A tyrosine at the end of a β-strand marked the binding site on the target, a DUF4442 domain-containing protein. Beside that strand lay a helix and several loops. A script made changes to an 86-residue minibinder, each round starting from the best design so far, the incumbent. All structures were computed, and every effect on binding came from a calculated interface score rather than a measurement.

Target: MSLAPLKKAWAFLSPLPYGKTILSIGIGLFVPYTGTIRPRVLDLQPGYSKVLMRDKRVVRNHLNSVHAIALMNLAELSTGLALNFGLPDDAISILTKLEIEYHKKARGDLIAECSVLDVPKVISERHSFNIQVATRDKQGDIVTTAKAQWLVGPARR

Starting binder: DDDDEVEEIEFTIKFTVNGNEVTIHMTITVHRDDGRVKVTLTFDITDSDGNEITITRTQIGDDGDIDPKEFVLHNAAFTILLYFLD

Backbone model:
Amino acid sequence: MSLAPLKKAWAFLSPLPYGKTILSIGIGLFVPYTGTIRPRVLDLQPGYSKVLMRDKRVVRNHLNSVHAIALMNLAELSTGLALNFGLPDDAISILTKLEIEYHKKARGDLIAECSVLDVPKVISERHSFNIQVATRDKQGDIVTTAKAQWLVGPARR
Amino acid sequence: DDDDEVEEIEFTIKFTVNGNEVTIHMTITVHRDDGRVKVTLTFDITDSDGNEITITRTQIGDDGDIDPKEFVLHNAAFTILLYFLD
């Protein structure tokens, strides 16, 4: 139950020539900040996520603003949640491309809001989804924009 | 008047998984222009059968907001991987 996403990711990746390596790289890419950004999911529906990241000391850079890496992790999480919550339980996904642009110094609590149109209810073959997300401060100003490409496929079998 | 600088660092890791030799070629590109910085990290993963996949991470922002060393450290999955492979 609590390990189902990990087991599903393993099933998708293990038949591929690089599946175990890709999984290990993916875990390493998320481990340094996943627990420390302490995201709070404010809303989650098929094809939609709204995630709060609080401005805490652990996510700040040397200029006393929210660290660029924490903002990147938030973009990855929000796009992943929006997509994966709408996918069939037997679908698995991997982030293959993430481009993030920083527009404004991030100070204070931040909200990432992501919408994904036309998330399929059935996944029969591999398909890439291009997803965009913007993160805003309390003034409503865009702090970051990000473009994410998620590769989605059926579970092994 | 404008500074336009490009740096590129490459390195390669090889290991064997289930009898298949896997090569990860990592490229770090830093492009600075007029106070803006674009940092791209690319993993080109190939195996001994010639299969391949590319994973890319990119940050774009003002020079004071982007630290390429911190970007590489966060995305140093292969560094963490090297530690666990030793």

Initially, the binder's fourth strand formed backbone hydrogen bonds with the target strand from Thr96 to that tyrosine, Tyr102. The binder's helix lay against target Tyr33, Ile69 and Met72, while binder Arg36 and Asp65 formed salt bridges with target Glu101 and Lys105, respectively.

## Round 1: Strand and helix

Gln59→Ala in the binder's fourth strand and Phe78→Lys in its helix together increased predicted affinity greatly. Gln59 had packed against target Ile100 and Tyr102 and hydrogen-bonded to the latter, whereas alanine only grazed them. Phe78 had lacked a stable contact, but lysine hydrogen-bonded to target Asn73 and formed a salt bridge with Glu76. The binder shifted, bringing its Ile53 onto target Ile94 and its Asn75 onto target Met72. Lysine plausibly suited this polar patch, although neither change was tested alone. Both were kept.

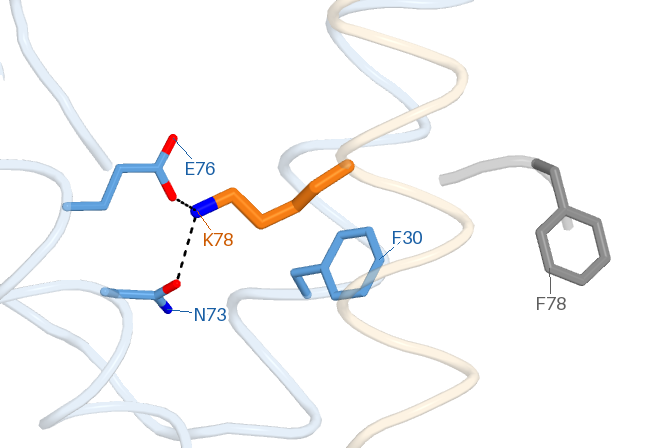
Phe78→Lys near target Phe30, Asn73 and Glu76, with the old binder overlaid on the new pose (old side chain gray, new orange, target residues blue). Each close-up shows one of several predicted models, with close polar atoms joined by dashes; only those that persist from model to model count as bonds in the text.

## Round 2: Position 82

Leu82→Arg, further along the binder's helix, was predicted to be beneficial. Leucine had made no lasting contact, while arginine packed against target Ile94, probably helped by its longer reach. The change was carried forward.

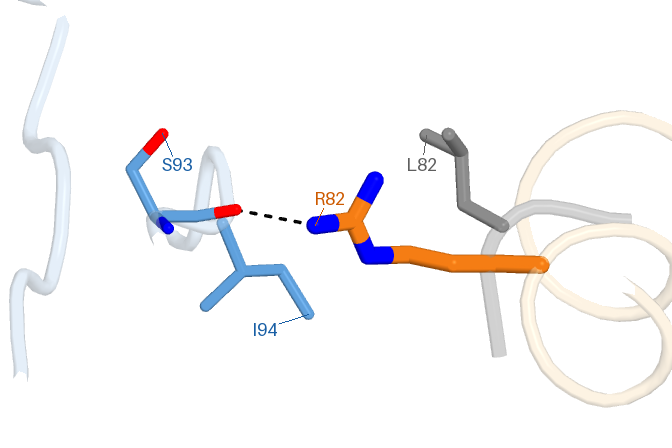
Leu82→Arg near target Ser93 and Ile94, with the old binder overlaid on the new pose.

## Round 3: Strand and loop

With Ile55→Arg in the fourth strand and Ile66→Leu in the following loop, the design was far less likely to bind, by the model. The isoleucines had rested on target Thr96 and Tyr102, respectively. The binder adopted a different pose in which neither replacement held a contact, suggesting that at least one of these nonpolar contacts had helped to position it. Both changes were discarded.

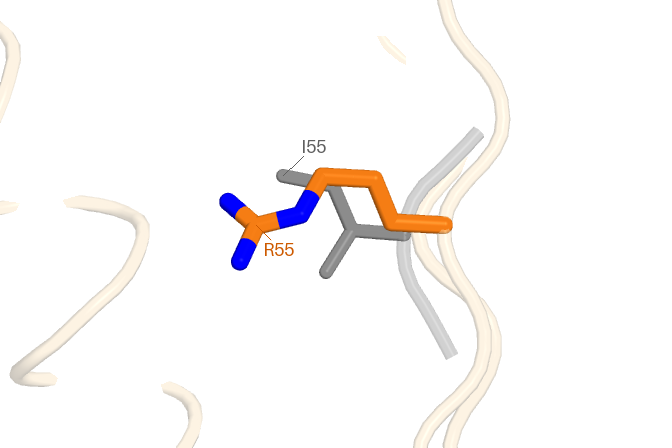
Ile55→Arg, with the old binder overlaid on the new pose and no target residue near enough to draw.

## Round 4: Helix aromatics

Phe71→Ile and His74→Tyr, both in the binder's helix, gave a much poorer predicted binder. Phe71 had packed on target Met72, and His74 had lain against Ile69 while hydrogen-bonding to Asn73. The variant could not be placed reliably. Losing one ring or enlarging the other may have spoiled the fit between the helices. The incumbent stood.

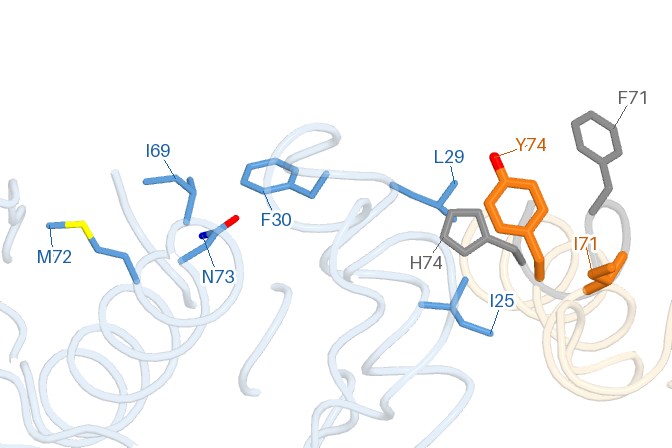
His74→Tyr and Phe71→Ile among target Ile25, Leu29, Phe30, Ile69, Met72 and Asn73.

## Round 5: Positions 59 and 70

The reversion Ala59→Gln, combined with Glu70→Gln in the helix, was markedly inferior by the score. Ala59 had lightly touched target Ile100 and Tyr102, as Glu70 had Leu29 and Ile69. In an altered pose, Gln59 recovered none of its original contacts and Gln70 only brushed target Ile25 and Arg40. The slight contacts lost did not explain so large an effect. Neither change was kept.

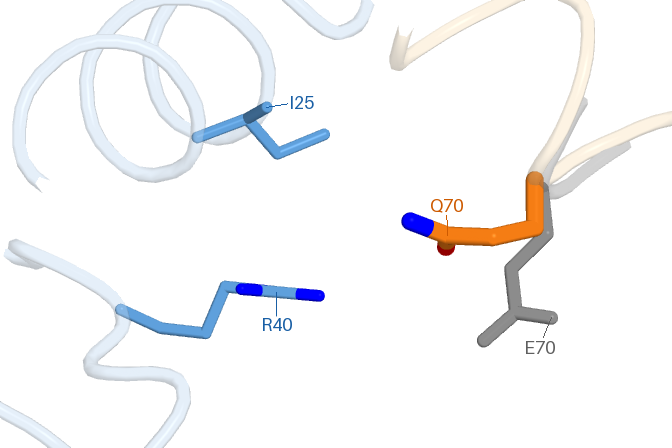
Glu70→Gln near target Ile25 and Arg40, with the old binder overlaid on the new pose.

## Round 6: Loop and helix

Ile66→Thr and Glu70→Arg decreased predicted affinity sharply. The binder again sat differently. Its loop residue 66 no longer packed on target Tyr102, and its residue 70, formerly grazing Leu29 and Ile69, now held a positive charge near target Arg38. Lost nonpolar packing and charge repulsion could each have contributed. The pair was rejected.

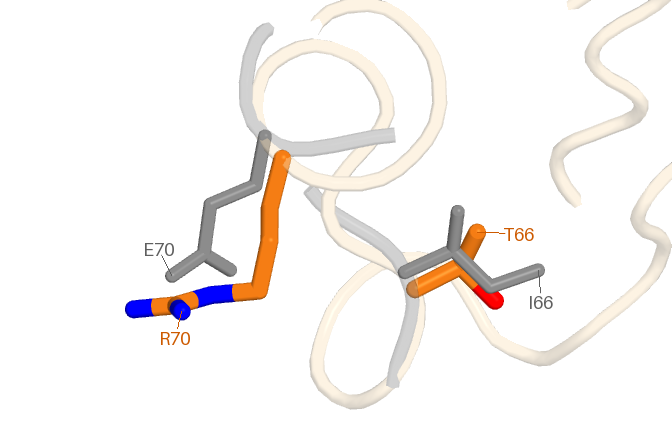
Glu70→Arg and Ile66→Thr, with the old binder overlaid on the new pose and no target residue within drawing range.

## Round 7: Position 61

Gly61→Ile, at the end of the binder's fourth strand, was predicted to be strongly deleterious. Glycine had made only glancing contact with target Tyr102, and with isoleucine no dependable pose emerged. A β-branched side chain may have been hard to accommodate where the strand met the loop. Glycine stayed.

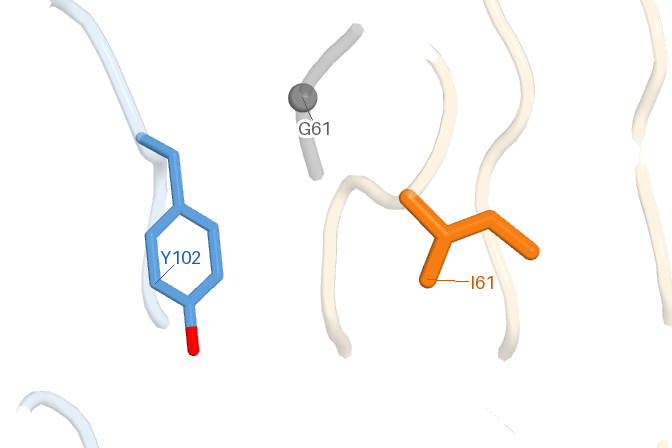
Gly61→Ile beside target Tyr102, with the variant overlaid on the earlier pose.

## Round 8: Positions 59 and 82

Ala59→Ile with Arg82→Gln made a poorer predicted binder. Isoleucine packed on target Ile100 and Tyr102, which alanine had hardly reached, but glutamine gave up arginine's contact with Ile94 and merely skimmed Glu76. The pose shifted: binder Arg36 gained a hydrogen bond to the backbone of target Tyr102, while binder His74 lost its bond to Asn73 and binder Asn75 left Met72. Gains along the strand apparently failed to offset losses along the helix. The incumbent was retained.

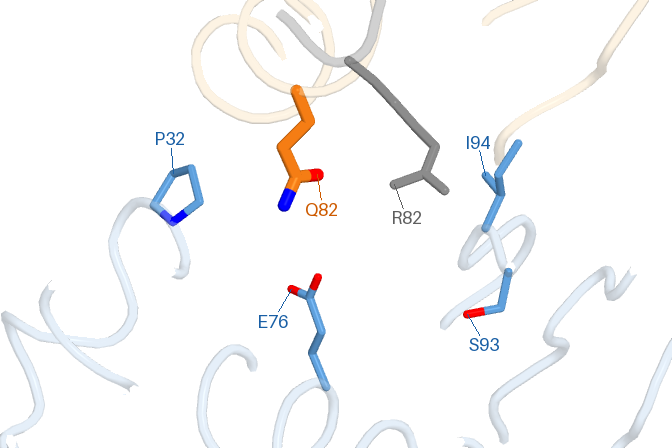
Arg82→Gln near target Pro32, Glu76, Ser93 and Ile94.

## Round 9: Strand threonines

Thr56→Glu and Thr58→Ile, both in the fourth strand, were together superior by the score. The backbone hydrogen bonds persisted, from binder residue 56 to target Thr96 and Leu98 and from residue 58 to Leu98 and Ile100. Glutamate added packing against target Lys97, and isoleucine lay on Glu99 as threonine had. Glutamate's length and isoleucine's preference for strands may both have helped. This variant became the incumbent.

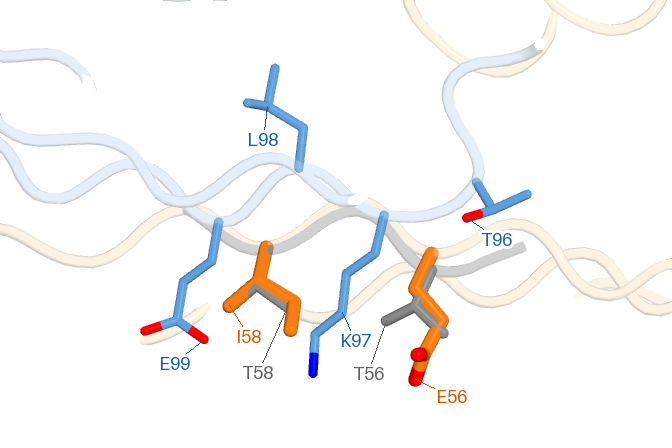
Thr58→Ile and Thr56→Glu along target Thr96, Lys97, Leu98 and Glu99.

## Round 10: Positions 56 and 74

Predicted affinity fell steeply with Glu56→Met in the strand and His74→Tyr in the helix. Binder Glu56 had paired with the target strand and packed on Lys97, and binder His74 had contacted Ile69 and Asn73. The variant had no trustworthy placement. This second loss with Tyr74 cast suspicion on it, but it was again accompanied by another change. Both were dropped.

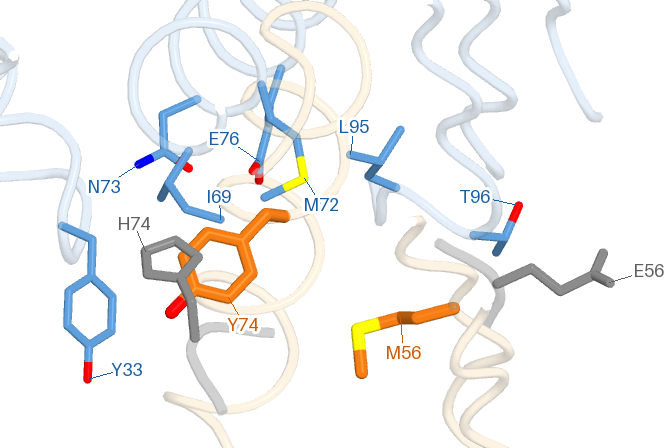
His74→Tyr and Glu56→Met near target Tyr33, Ile69, Met72, Asn73, Glu76, Leu95 and Thr96, with the variant overlaid on the earlier pose.

## Round 11: Position 55

Ile55→Arg, this time alone, left the design much less likely to bind, by the model. Isoleucine had packed on target Thr96, whereas the arginine variant found no convincing pose. This change could therefore have sufficed for the loss in round 3, and the position appeared to suit a compact nonpolar side chain better than a long charged one. Isoleucine remained.

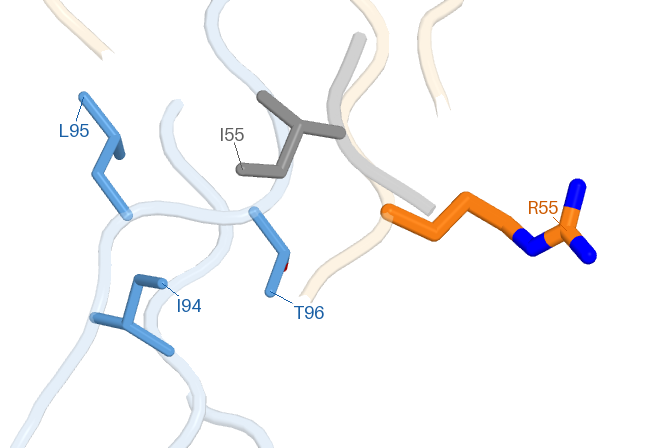
Ile55→Arg near target Ile94, Leu95 and Thr96, with the variant overlaid on the earlier pose.

## Round 12: Positions 56 and 75

Glu56→Gln in the strand and Asn75→His in the helix were predicted to be roughly neutral. Glutamine preserved the backbone bonds and the packing on target Lys97, and histidine rested on target Met72 as asparagine had. Binder Arg57 also gained contact with Met72. A negative charge at position 56 thus seemed dispensable. The incumbent was not replaced.

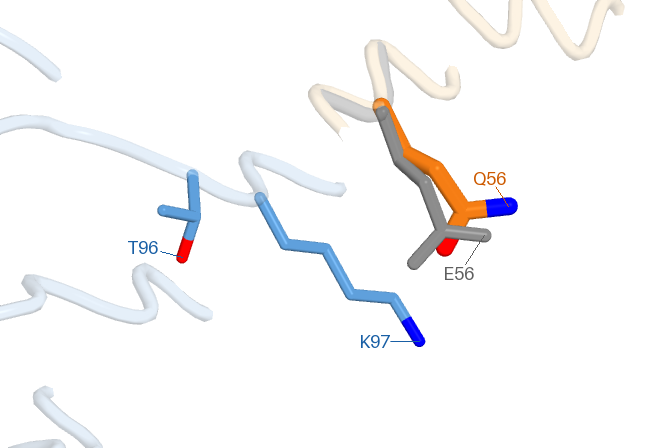
Glu56→Gln beside target Thr96 and Lys97, with the old binder overlaid on the new pose.

## Round 13: Position 70

Glu70→Ala in the binder's helix left predicted affinity about the same. In this incumbent, glutamate hydrogen-bonded to target His67 and packed on His67 and Ile69. Alanine only brushed Ser65 and Ile69, while binder Asp67 gained contact with target Ser65. Glutamate's contacts apparently added little or were compensated. The change was not adopted.

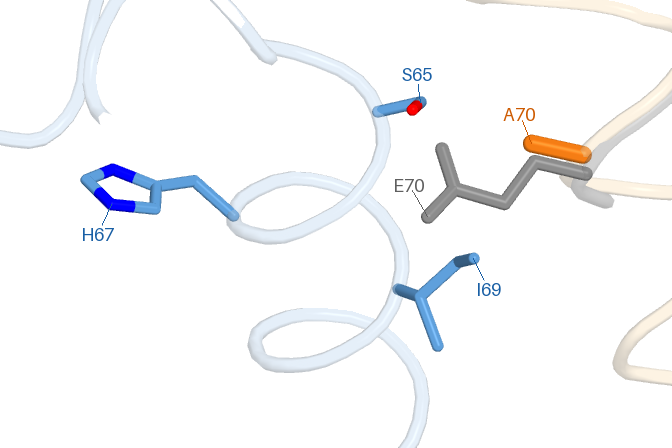
Glu70→Ala near target Ser65, His67 and Ile69.

## Round 14: Positions 61 and 65

Gly61→Trp at the strand's end and Asp65→Gln in the loop were inferior by the score. Tryptophan packed on target Tyr102, which glycine had grazed, but glutamine forfeited the salt bridge with Lys105 and scarcely reached Asn64. Binder Ile66 gained target Ala68, while binder Glu70 lost its packing on His67 and Ile69. The missing salt bridge was a plausible cost. Since tryptophan still allowed a pose, size alone was unlikely to explain round 7. Neither change was retained.

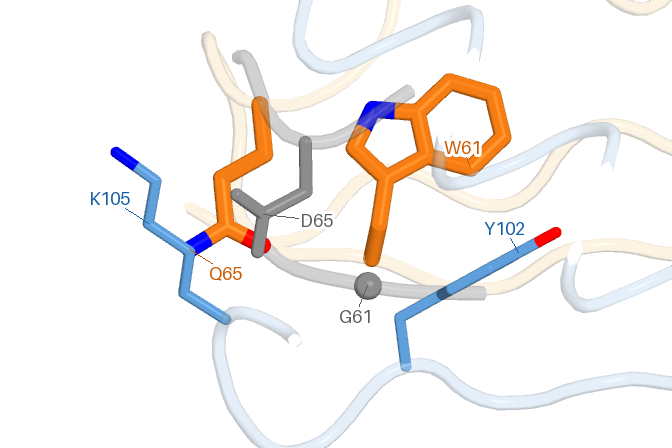
Asp65→Gln and Gly61→Trp near target Tyr102 and Lys105.

## Round 15: Position 81

Leu81→Met, late in the binder's helix, gave an equally good predicted binder, or nearly so. Leucine had packed on target Tyr33 and methionine met it only lightly, suggesting that close packing here mattered little. Leucine was kept.

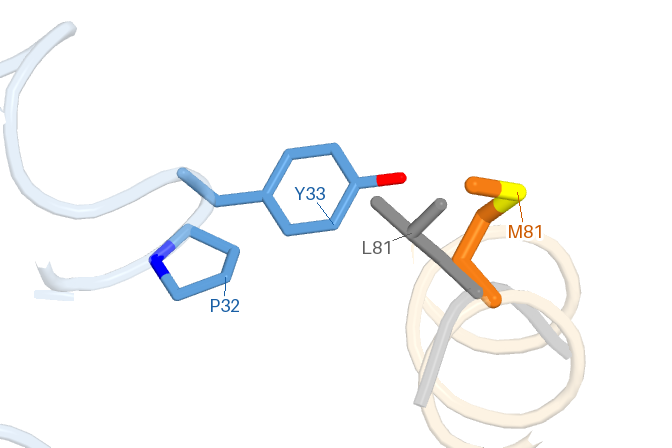
Leu81→Met beside target Pro32 and Tyr33.

## Round 16: Adjacent strand residues

Glu56→Met with Arg57→Ser was predicted to be severely deleterious. Binder Glu56 had paired with the target strand and lain against Lys97, while binder Arg57 had packed on Leu95 and hydrogen-bonded to its backbone. The variant could not be docked with confidence. Serine was probably too short to replace arginine, but Met56 had also featured in round 10, so the cause remained unresolved. Both changes were set aside.

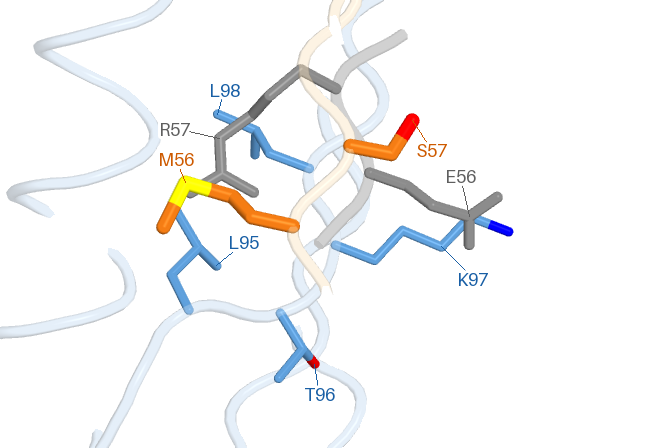
Glu56→Met and Arg57→Ser near target Leu95, Thr96, Lys97 and Leu98, with the variant overlaid on the earlier pose.

## Round 17: Positions 57 and 60

Arg57→Phe and Ile60→Phe in the fourth strand decreased predicted affinity. Phe57 packed on target Leu98 in place of arginine's hydrogen bond and packing at Leu95. Phe60 kept the backbone bonds to target Ile100 and Tyr102 and the contact with Glu101, but lost Glu99. Binder Glu56 gained a salt bridge with target Lys97, which apparently did not make up for these losses. The incumbent was retained.

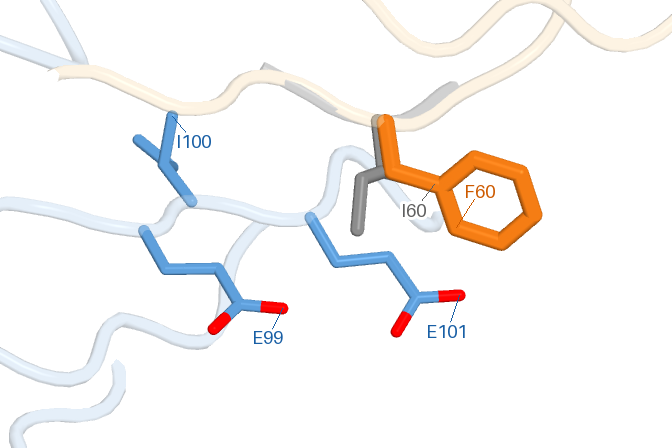
Ile60→Phe beside target Glu99, Ile100 and Glu101.

## The resulting design

The best design came from round 9 and carried Thr56→Glu, Thr58→Ile, Gln59→Ala, Phe78→Lys and Leu82→Arg. It was a far better predicted binder than the start, with a confidently modelled interface. In this structure, binder Lys78 and Arg82 both formed salt bridges with target Glu76.

Final binder: DDDDEVEEIEFTIKFTVNGNEVTIHMTITVHRDDGRVKVTLTFDITDSDGNEITIERIAIGDDGDIDPKEFVLHNAAKTILRYFLD

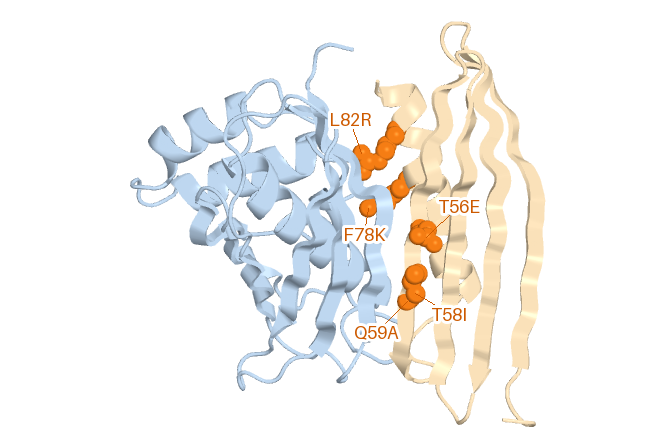
The final complex, with the target pale blue, the binder pale orange and side chains differing from the start as orange spheres.

## What the predictions favored

The predictions favored a binder strand paired with target Thr96 to Tyr102 through the backbone of positions 56, 58 and 60. Along it, they favored isoleucine at 55 against target Thr96, glutamate or glutamine at 56 against Lys97, arginine at 57 reaching Leu95, and isoleucines at 58 and 60 over Glu99. The best design had small residues at 59 and 61, with binder Ile66 on target Tyr102 and binder Arg36 and Asp65 pairing with target Glu101 and Lys105.

On the binder's helix, long basic side chains at 78 and 82 were preferred near target Glu76, with Phe71 on target Met72 and His74 at target Ile69 and Asn73. Alanine at 70, histidine at 75 and methionine at 81 appeared tolerable.

Arginine at 55 and isoleucine at 61 were the clearest things to avoid, each being strongly disfavored alone. Tyrosine at 74, methionine at 56, arginine or glutamine at 70, and replacements of Arg57, Asp65 or Ile66 also accompanied predicted losses, but only in combinations, so their individual costs remained uncertain.